# Mutating a nanobody against a Gemmiger winged helix-turn-helix protein

The target is a winged helix-turn-helix domain-containing protein from Gemmiger.

Target sequence: MLPTQTECPLQYADIELWPDGRTLQHGVPVALSPTERALLAAFILQAGRALSRRQLLAQVWGVAGGLRTRTVDIHVNHLRRKLGPGLRLVTVFGVGYRLEREG

Starting nanobody, numbered sequentially along the chain: QVQLQESGGGLVQPGGSLRLSCAASGRTLRYYSVSWFRQAPGKEREFVAVARPFGGGAFYADSVQGRFTVSRDDAKNTVYLQMNSLKPEDTAVYYCAISILGGGGELVDYWGQGTQVTVSA

Co-folded model of the target and the binder:
């Protein structure tokens, strides 16, 4: 008998992002906007990679080109505030942002 | 390594509806945003909508907001674009697209072949 397929969250440190959009930190719900959830997922899936603002606009907002790079910075700032230092999301000057790989 | 195939285009009268599909092979779409773009003759390719993973919802161009709805069926590895209240200015070839790595100067990694939508009386 095959096991029933179960939902698997994306995980980073004490953060869980579930396919239905629920976000938990240390088991406690954290309210993220739909855009913030998509941005968090993009970083977790690409942990260790420096991502430019243009790459993030394409991956999260679905747009190719344009000059809305402040939108990325605003949402990164929101993620940092809501999830705290456990989200090791660093600015890579001249490049963009990188979520550091865990340990 | 990803192939995207659009379907569901056709000829429709103004005010009509169409549902486009974007089926993927070679890679699951469930982790990634999938976008719809369109290109009318003589114009630049323009963004239409994006379906985001992980409960990220959707984002729409102003010109289609309220008329178009994007959705995902991750089990079928397919993204849909429901187009309601169609207008002649919606006439275009519609493409689905995905950005997985976005390396180099290209932000979109994979494009579908396109499906024609024609809205005319």
């Amino acid at each position: 008998m095959l096991p029933t397929q179960t939902e698997c969250p994306l995980q980073y440190a004490d953060i869980e992002l579930w396919p239905d959009g629920r976000t938990l930190q240390h088991g406690v719900p954290v309210a993220l906007s739909p855009t913030e959830r998509a941005l968090l997922a993009a970083f977790i899936l690409q942990a260790g990679r420096a991502l430019s603002r243009r790459q993030l606009l394409a991956q999260v907002w679905g747009v190719a080109g344009g000059l809305r790079t402040r939108t990325v910075d605003i949402h990164v700032n929101h993620l940092r505030r809501k999830l705290g230092p456990g989200l090791r999301l660093v600015t890579v000057f001249g490049v963009g942002y990188r979520l550091e790989r865990e340990g | 390594q990803v192939q995207l195939q659009e379907s569901g285009g056709g000829l429709v009268q103004p005010g009509g509806s169409l549902r486009l599909s974007c089926a993927a092979s070679g890679r699951t779409l469930r982790y990634y945003s999938v976008s719809w773009f369109r290109q009318a003759p003589g114009k630049e390719r323009e963004f239409v909508a994006v379906a985001r993973p992980f409960g990220g919802g959707a984002f729409y161009a102003d010109s289609v907001q309220g008329r178009f709805t994007v959705s995902r069926d991750d089990a079928k590895n397919t993204v849909y674009l429901q187009m309601n209240s169609l207008k002649p200015e919606d006439t275009a070839v519609y493409y689905c697209a995905i950005s997985i790595l976005g390396g180099g100067g290209e932000l979109v990694d994979y494009w579908g072949q396109g499906t024609q939508v024609t809205v005319s009386a």

All structures and binding effects described here are computed, not measured.

## Candidate 1: S99->L

How does S99->L affect binding?

Prediction: Impaired binding. In the binder's CDR3, S99 only grazes target A58 and Q59. Leucine packs against A58, and binder G102 gains a backbone hydrogen bond to target R49, so the contacts do not explain the decline. The starting design remains the running best.

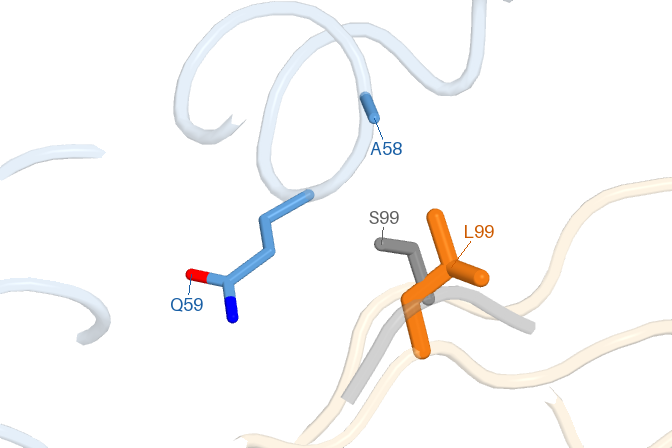
S99->L beside target A58 and Q59, with the old side chain gray, the new one orange and target residues blue. These views use one predicted model apiece and draw its polar contacts as dashes; the description keeps to bonds found in a majority of the models.

## Candidate 2: R52->Y/I100->L

Does binding rise after R52->Y/I100->L?

Prediction: No, it falls sharply. R52 in CDR2 hydrogen-bonds to target T35 and the V60 backbone and rests against A38, while I100 in CDR3 skims target Q46 and Q59. The variant cannot be placed reliably, and neither mutation can be blamed alone.

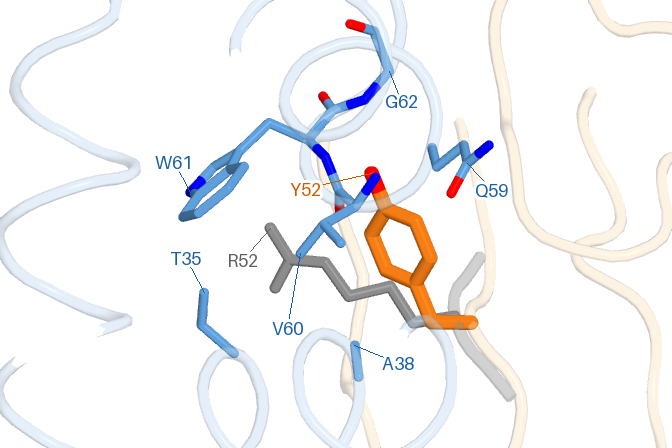
R52->Y near target T35, A38 and V60.

## Candidate 3: G56->Y/L107->F

Is the G56->Y/L107->F variant a stronger binder?

Prediction: No, it is much weaker. G56 in CDR2 brushes target P34, T35 and R37, and L107 in CDR3 packs against target R54, Q55, A58 and A64. No dependable binding arrangement emerges with the new rings, either of which might crowd the interface.

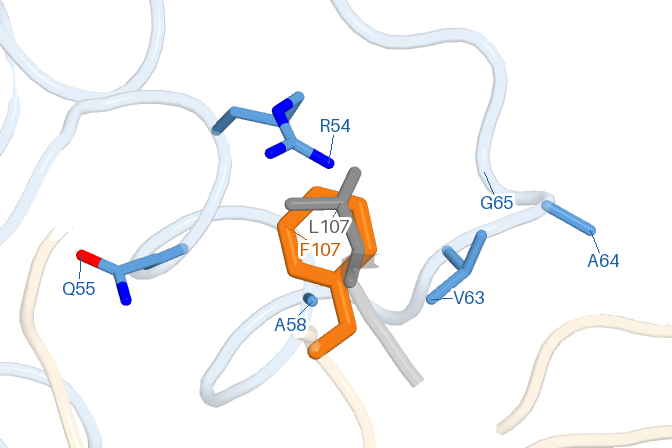
L107->F near target R54, Q55, A58 and A64.

## Candidate 4: F54->V

Does F54->V help, hurt or make no difference?

Prediction: It hurts badly. F54 in CDR2 lies against a largely hydrophobic patch of target L10, L17, W18, P19 and A41. With valine, the binder's placement is uncertain. The short, branched side chain probably cannot cover the surface that the ring does.

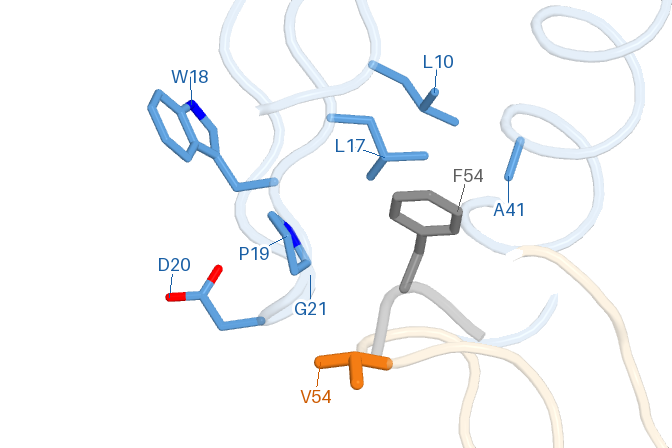
F54->V laid onto the earlier pose, near target L10, L17, W18 and P19.

## Candidate 5: R52->F

Could you say whether the binder attaches better after R52->F?

Prediction: No, it attaches far less well. Phenylalanine cannot reproduce arginine's side-chain hydrogen bonds to target T35 and the V60 backbone. That may explain the loss, although the modelled complex is too uncertain to show new contacts.

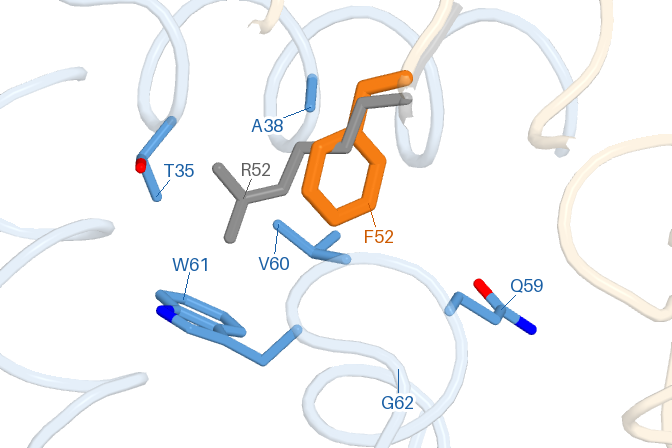
R52->F near target T35, V60 and W61.

## Candidate 6: R52->W/G56->V

Is R52->W/G56->V likely to strengthen binding?

Prediction: No, it probably weakens it. A rigid ring replaces the arginine that reaches target T35 and V60, and valine adds bulk near target P34 and R37. No trustworthy pose results. This fits a dislike of aromatics at binder position 52, but valine's share is unknown.

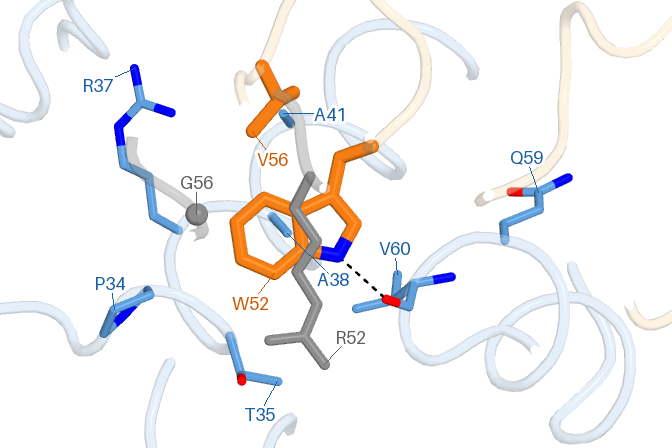
R52->W/G56->V near target P34, T35, R37 and V60.

## Candidate 7: S33->G

What is the binding outcome of S33->G?

Prediction: Impaired binding. S33 in CDR1 hydrogen-bonds to the backbone of target Q59. Glycine removes the hydroxyl and may loosen the loop, though where this variant sits on the target is unresolved.

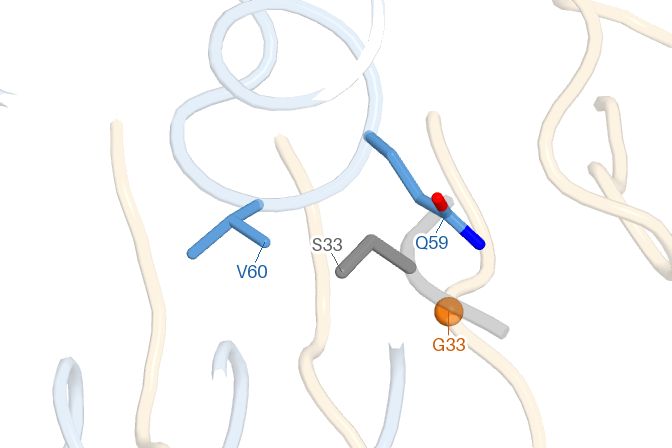
S33->G beside target Q59 and V60.

## Candidate 8: S33->H/G55->W

Does binding increase with S33->H/G55->W?

Prediction: No, it drops steeply. Binder S33 bonds to the target's Q59 backbone, and the backbone of G55 in CDR2 bonds to target R37. Large rings may obstruct either close approach, but there is no reliable structure to check. The starting design is still the running best.

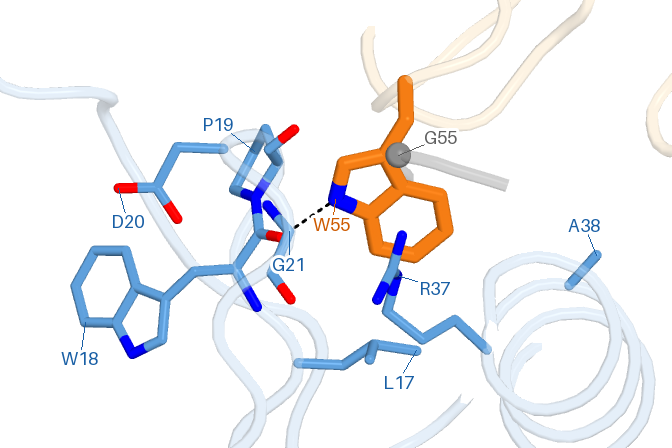
G55->W near target P19, D20 and R37.

## Candidate 9: L107->E

Does L107->E make a stronger binder?

Prediction: Yes, much stronger. Leucine packs against target R54, Q55, A58 and A64. Glutamate keeps the Q55 contact, forms a salt bridge with R54 and hydrogen-bonds to target S52.

The binder also shifts: its R30 meets target P19 and its Y31 meets target A41, while framework F47 leaves target G62 and V63. Both charge pairing and the new seating may contribute. This candidate becomes the running best.

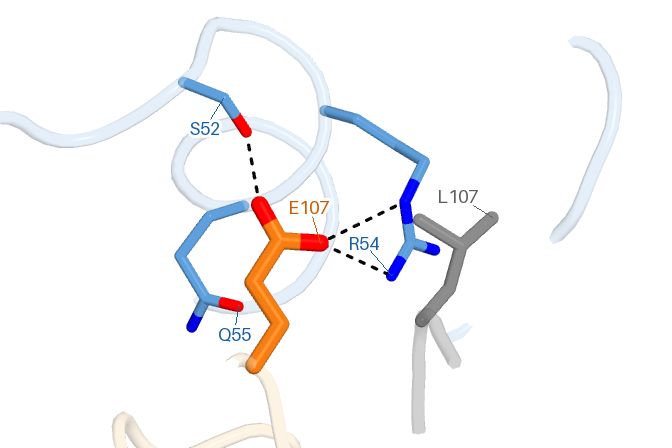
L107->E near target S52, R54 and Q55, with the old binder laid onto the new pose.

## Candidate 10: R52->K

Is R52->K helpful, harmful or neutral?

Prediction: Harmful. In the shifted pose, binder R52 leans on target W61 and hydrogen-bonds to its backbone. Lysine hardly reaches W61, and binder E107 loses its bond to target S52. Positive charge alone seems insufficient without arginine's flat, hydrogen-bonding guanidinium group.

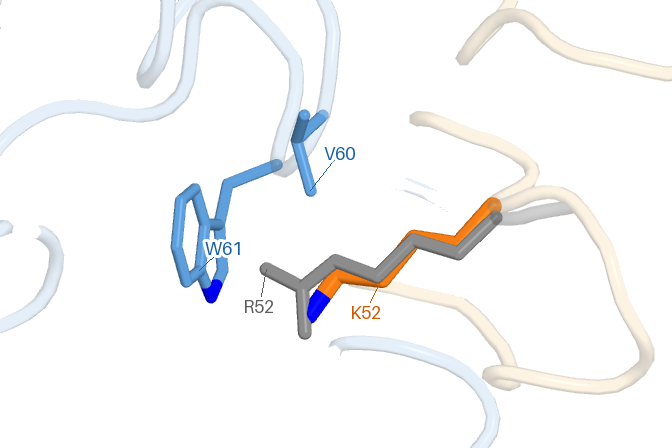
R52->K beside target V60 and W61.

## Candidate 11: R30->F

Would you say the binder holds the target better after R30->F?

Prediction: No, it holds less well. R30 in CDR1 forms a salt bridge with target E7 and contacts P19. Phenylalanine keeps only the P19 contact. Binder E107 also loses its links to target S52 and R54, so the cost may not be purely local.

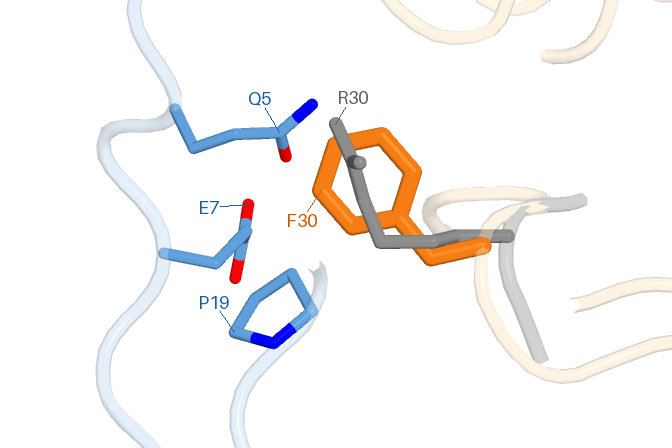
R30->F near target Q5, E7 and P19.

## Candidate 12: L101->I

Is L101->I likely to tighten binding?

Prediction: No, it probably weakens it greatly. L101 in CDR3 nestles against target Q46, R49, L51 and Q55. Isoleucine trades R49 for Q59, and the binder shifts, separating its Y31 from target A41. Branching nearer the backbone may disturb the loop's fit.

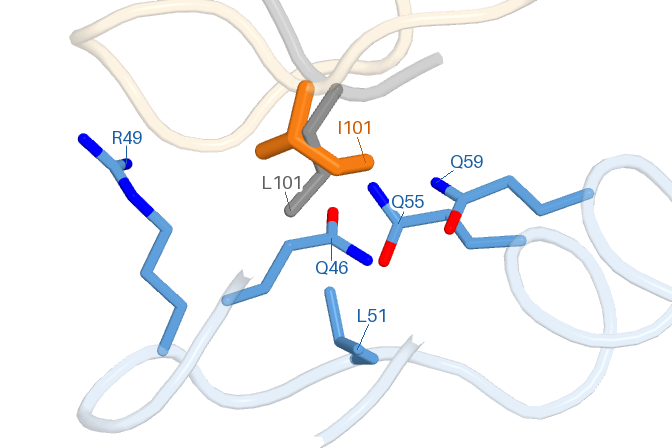
L101->I among target Q46, R49, L51, Q55 and Q59.

## Candidate 13: A97->P

How would you characterise binding after A97->P?

Prediction: Severely impaired. A97, at the base of CDR3, touches target V63, whereas proline makes no lasting target contact. Binder S35 and F37 lose hold of V63 too. Proline's constrained backbone plausibly distorts the surface that receives this valine.

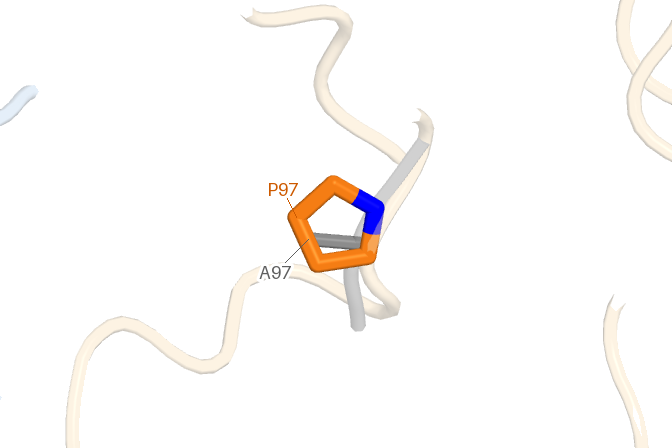
A97->P, with the old binder laid onto the new pose and no target residue close enough to draw.

## Candidate 14: Y31->F/I100->Y

Does binding rise with Y31->F/I100->Y?

Prediction: No, it falls a long way. In CDR1, F31 keeps tyrosine's contacts with target L10 and L45 but loses A41. Binder position 100 stays peripheral, grazing target Q59 instead of Q55. The pose moves, and binder S33 loses bonds to target Q59 and V60. Either mutation could be responsible.

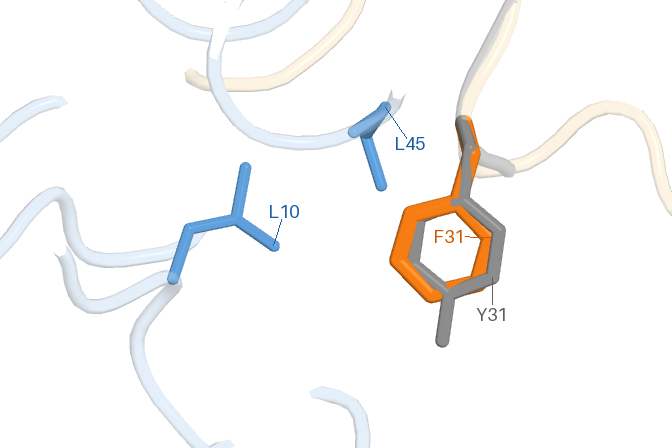
Y31->F near target L10 and L45, with the old binder laid onto the new pose.

## Candidate 15: V108->Y

Is the V108->Y variant a stronger binder?

Prediction: Yes, stronger. V108 in CDR3 scarcely meets target Q55. Tyrosine packs against target A58 and A64 and hydrogen-bonds to the backbone of the G62, V63 and A64 loop. Binder F47 also regains target V63, although binder S35 loses it.

A long ring with a polar tip appears to suit this loop, whose small side chains leave the backbone accessible. The running best now carries L107->E/V108->Y.

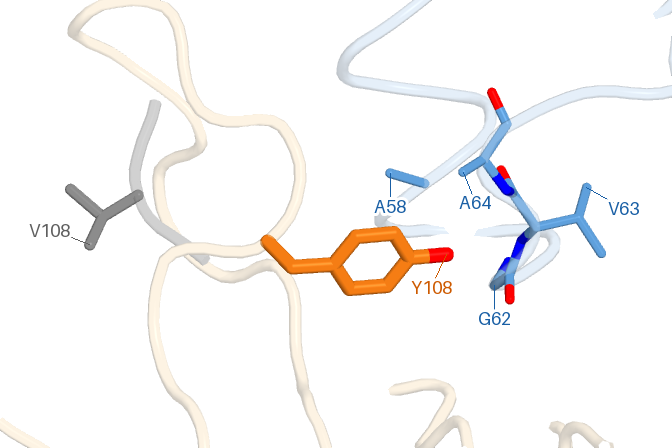
V108->Y near target A58, G62, V63 and A64, with the old binder laid onto the new pose.

## Candidate 16: S99->T

Does S99->T help, hurt or leave binding alone?

Prediction: It hurts greatly. Binder S99 now sits against target A58 and Q59. Threonine keeps only A58, the pose shifts, and binder S35 and V50 lose target G62. Since leucine also fares worse here, the position may have little room beyond serine.

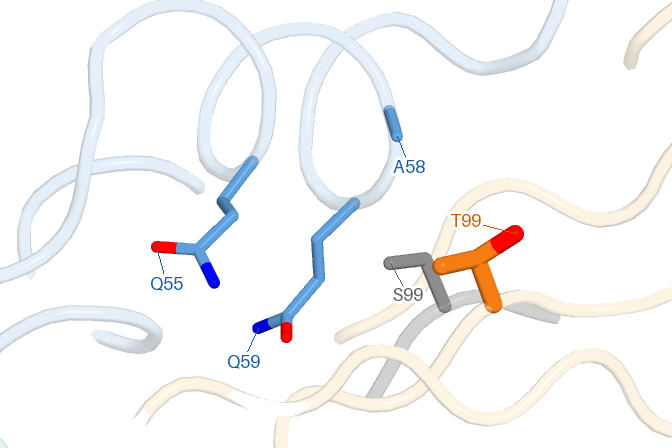
S99->T beside target Q55, A58 and Q59.

## Candidate 17: Y31->G

Can you tell whether the binder attaches better after Y31->G?

Prediction: It attaches much less well. Binder Y31 covers target L10, A41 and L45, while glycine keeps only a faint touch on L45. Losing the ring likely leaves this hydrophobic surface poorly filled.

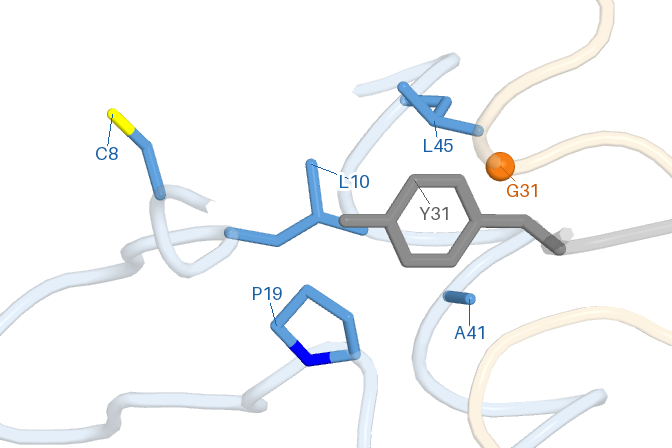
Y31->G near target L10, A41 and L45.

## Candidate 18: R30->S/E107->L

Is R30->S/E107->L likely to strengthen binding?

Prediction: Yes, likely. Binder S30 keeps arginine's contact with target P19. The restored L107 gives up the salt bridge with target R54 and packs against R54 and Q55. Binder Y31 leaves target L45 for L17 and W18, hydrogen-bonding to the L17 backbone.

A smaller neighbour may let Y31 settle differently, but neither mutation is isolated here. The salt bridge, at least, seems dispensable in this setting. This candidate becomes the running best, retaining Y108.

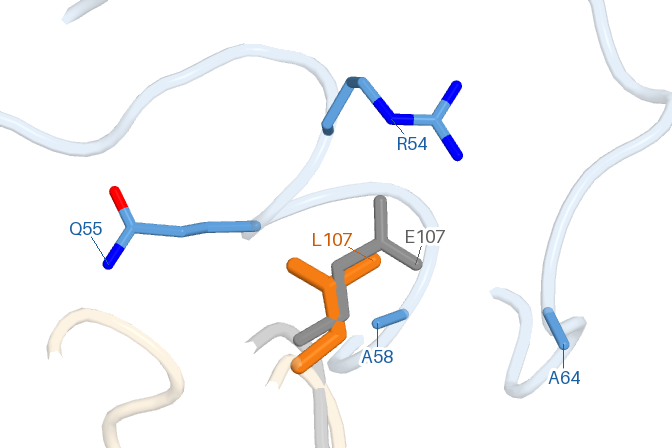
E107->L near target R54, Q55, A58 and A64.

## Candidate 19: G56->D

What does G56->D do to binding?

Prediction: It impairs it heavily. Binder G56 only brushes target P34, while aspartate packs against it and forms a salt bridge with target R37. However, binder S30 loses target P19, and binder Y31 loses target L17. The local gain may come at the expense of CDR1's fit, and the mutation is not kept.

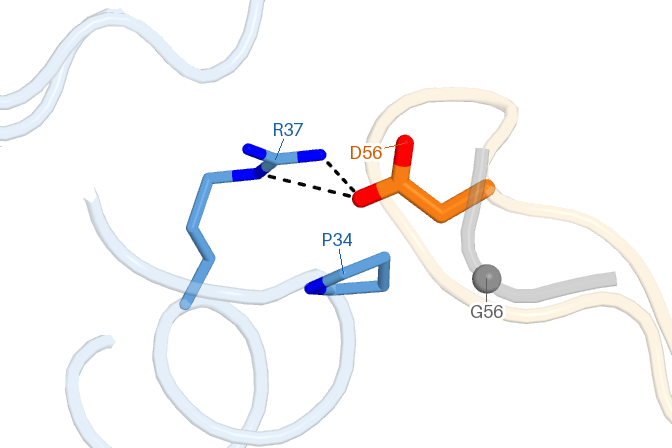
G56->D beside target P34 and R37.

## The resulting design: R30->S/V108->Y

The overall best is candidate 18, predicted to bind far better than the start, with a confidently modelled interface. Position 107 is leucine again, so only R30->S/V108->Y remain.

Final sequence: QVQLQESGGGLVQPGGSLRLSCAASGRTLSYYSVSWFRQAPGKEREFVAVARPFGGGAFYADSVQGRFTVSRDDAKNTVYLQMNSLKPEDTAVYYCAISILGGGGELYDYWGQGTQVTVSA

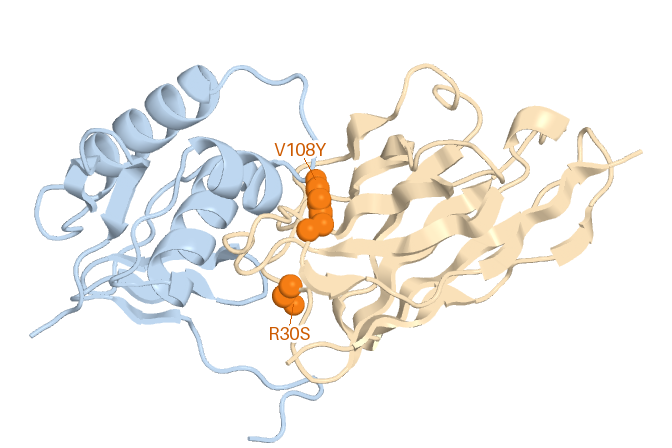
The whole final complex, with the target pale blue, the binder pale orange and the R30->S/V108->Y side chains as orange spheres.

## What this target wants from a binder

The predictions favor aromatic rings at binder positions 31 and 54, covering the hydrophobic surface around target L10, L17 and A41. They also favor hydrogen bonds to the target backbone from V60 to V63, supplied by the binder's small S33 and S35, its R52 and its Y108. In CDR3, they favor small residues at 97 and 99, and leucine at 101 against target R49.

Binder position 107 can meet target R54 with either glutamate or leucine, depending on context. The best predicted combination joins leucine there with serine at 30 and tyrosine at 108.

The predictions argue against aromatics or lysine at binder position 52, removing the rings at 31 or 54, and phenylalanine at 30. They also disfavor glycine at 33, aspartate at 56, proline at 97, extra bulk at 99 and isoleucine at 101. A new local contact appears worthwhile only when the rest of the interface still fits.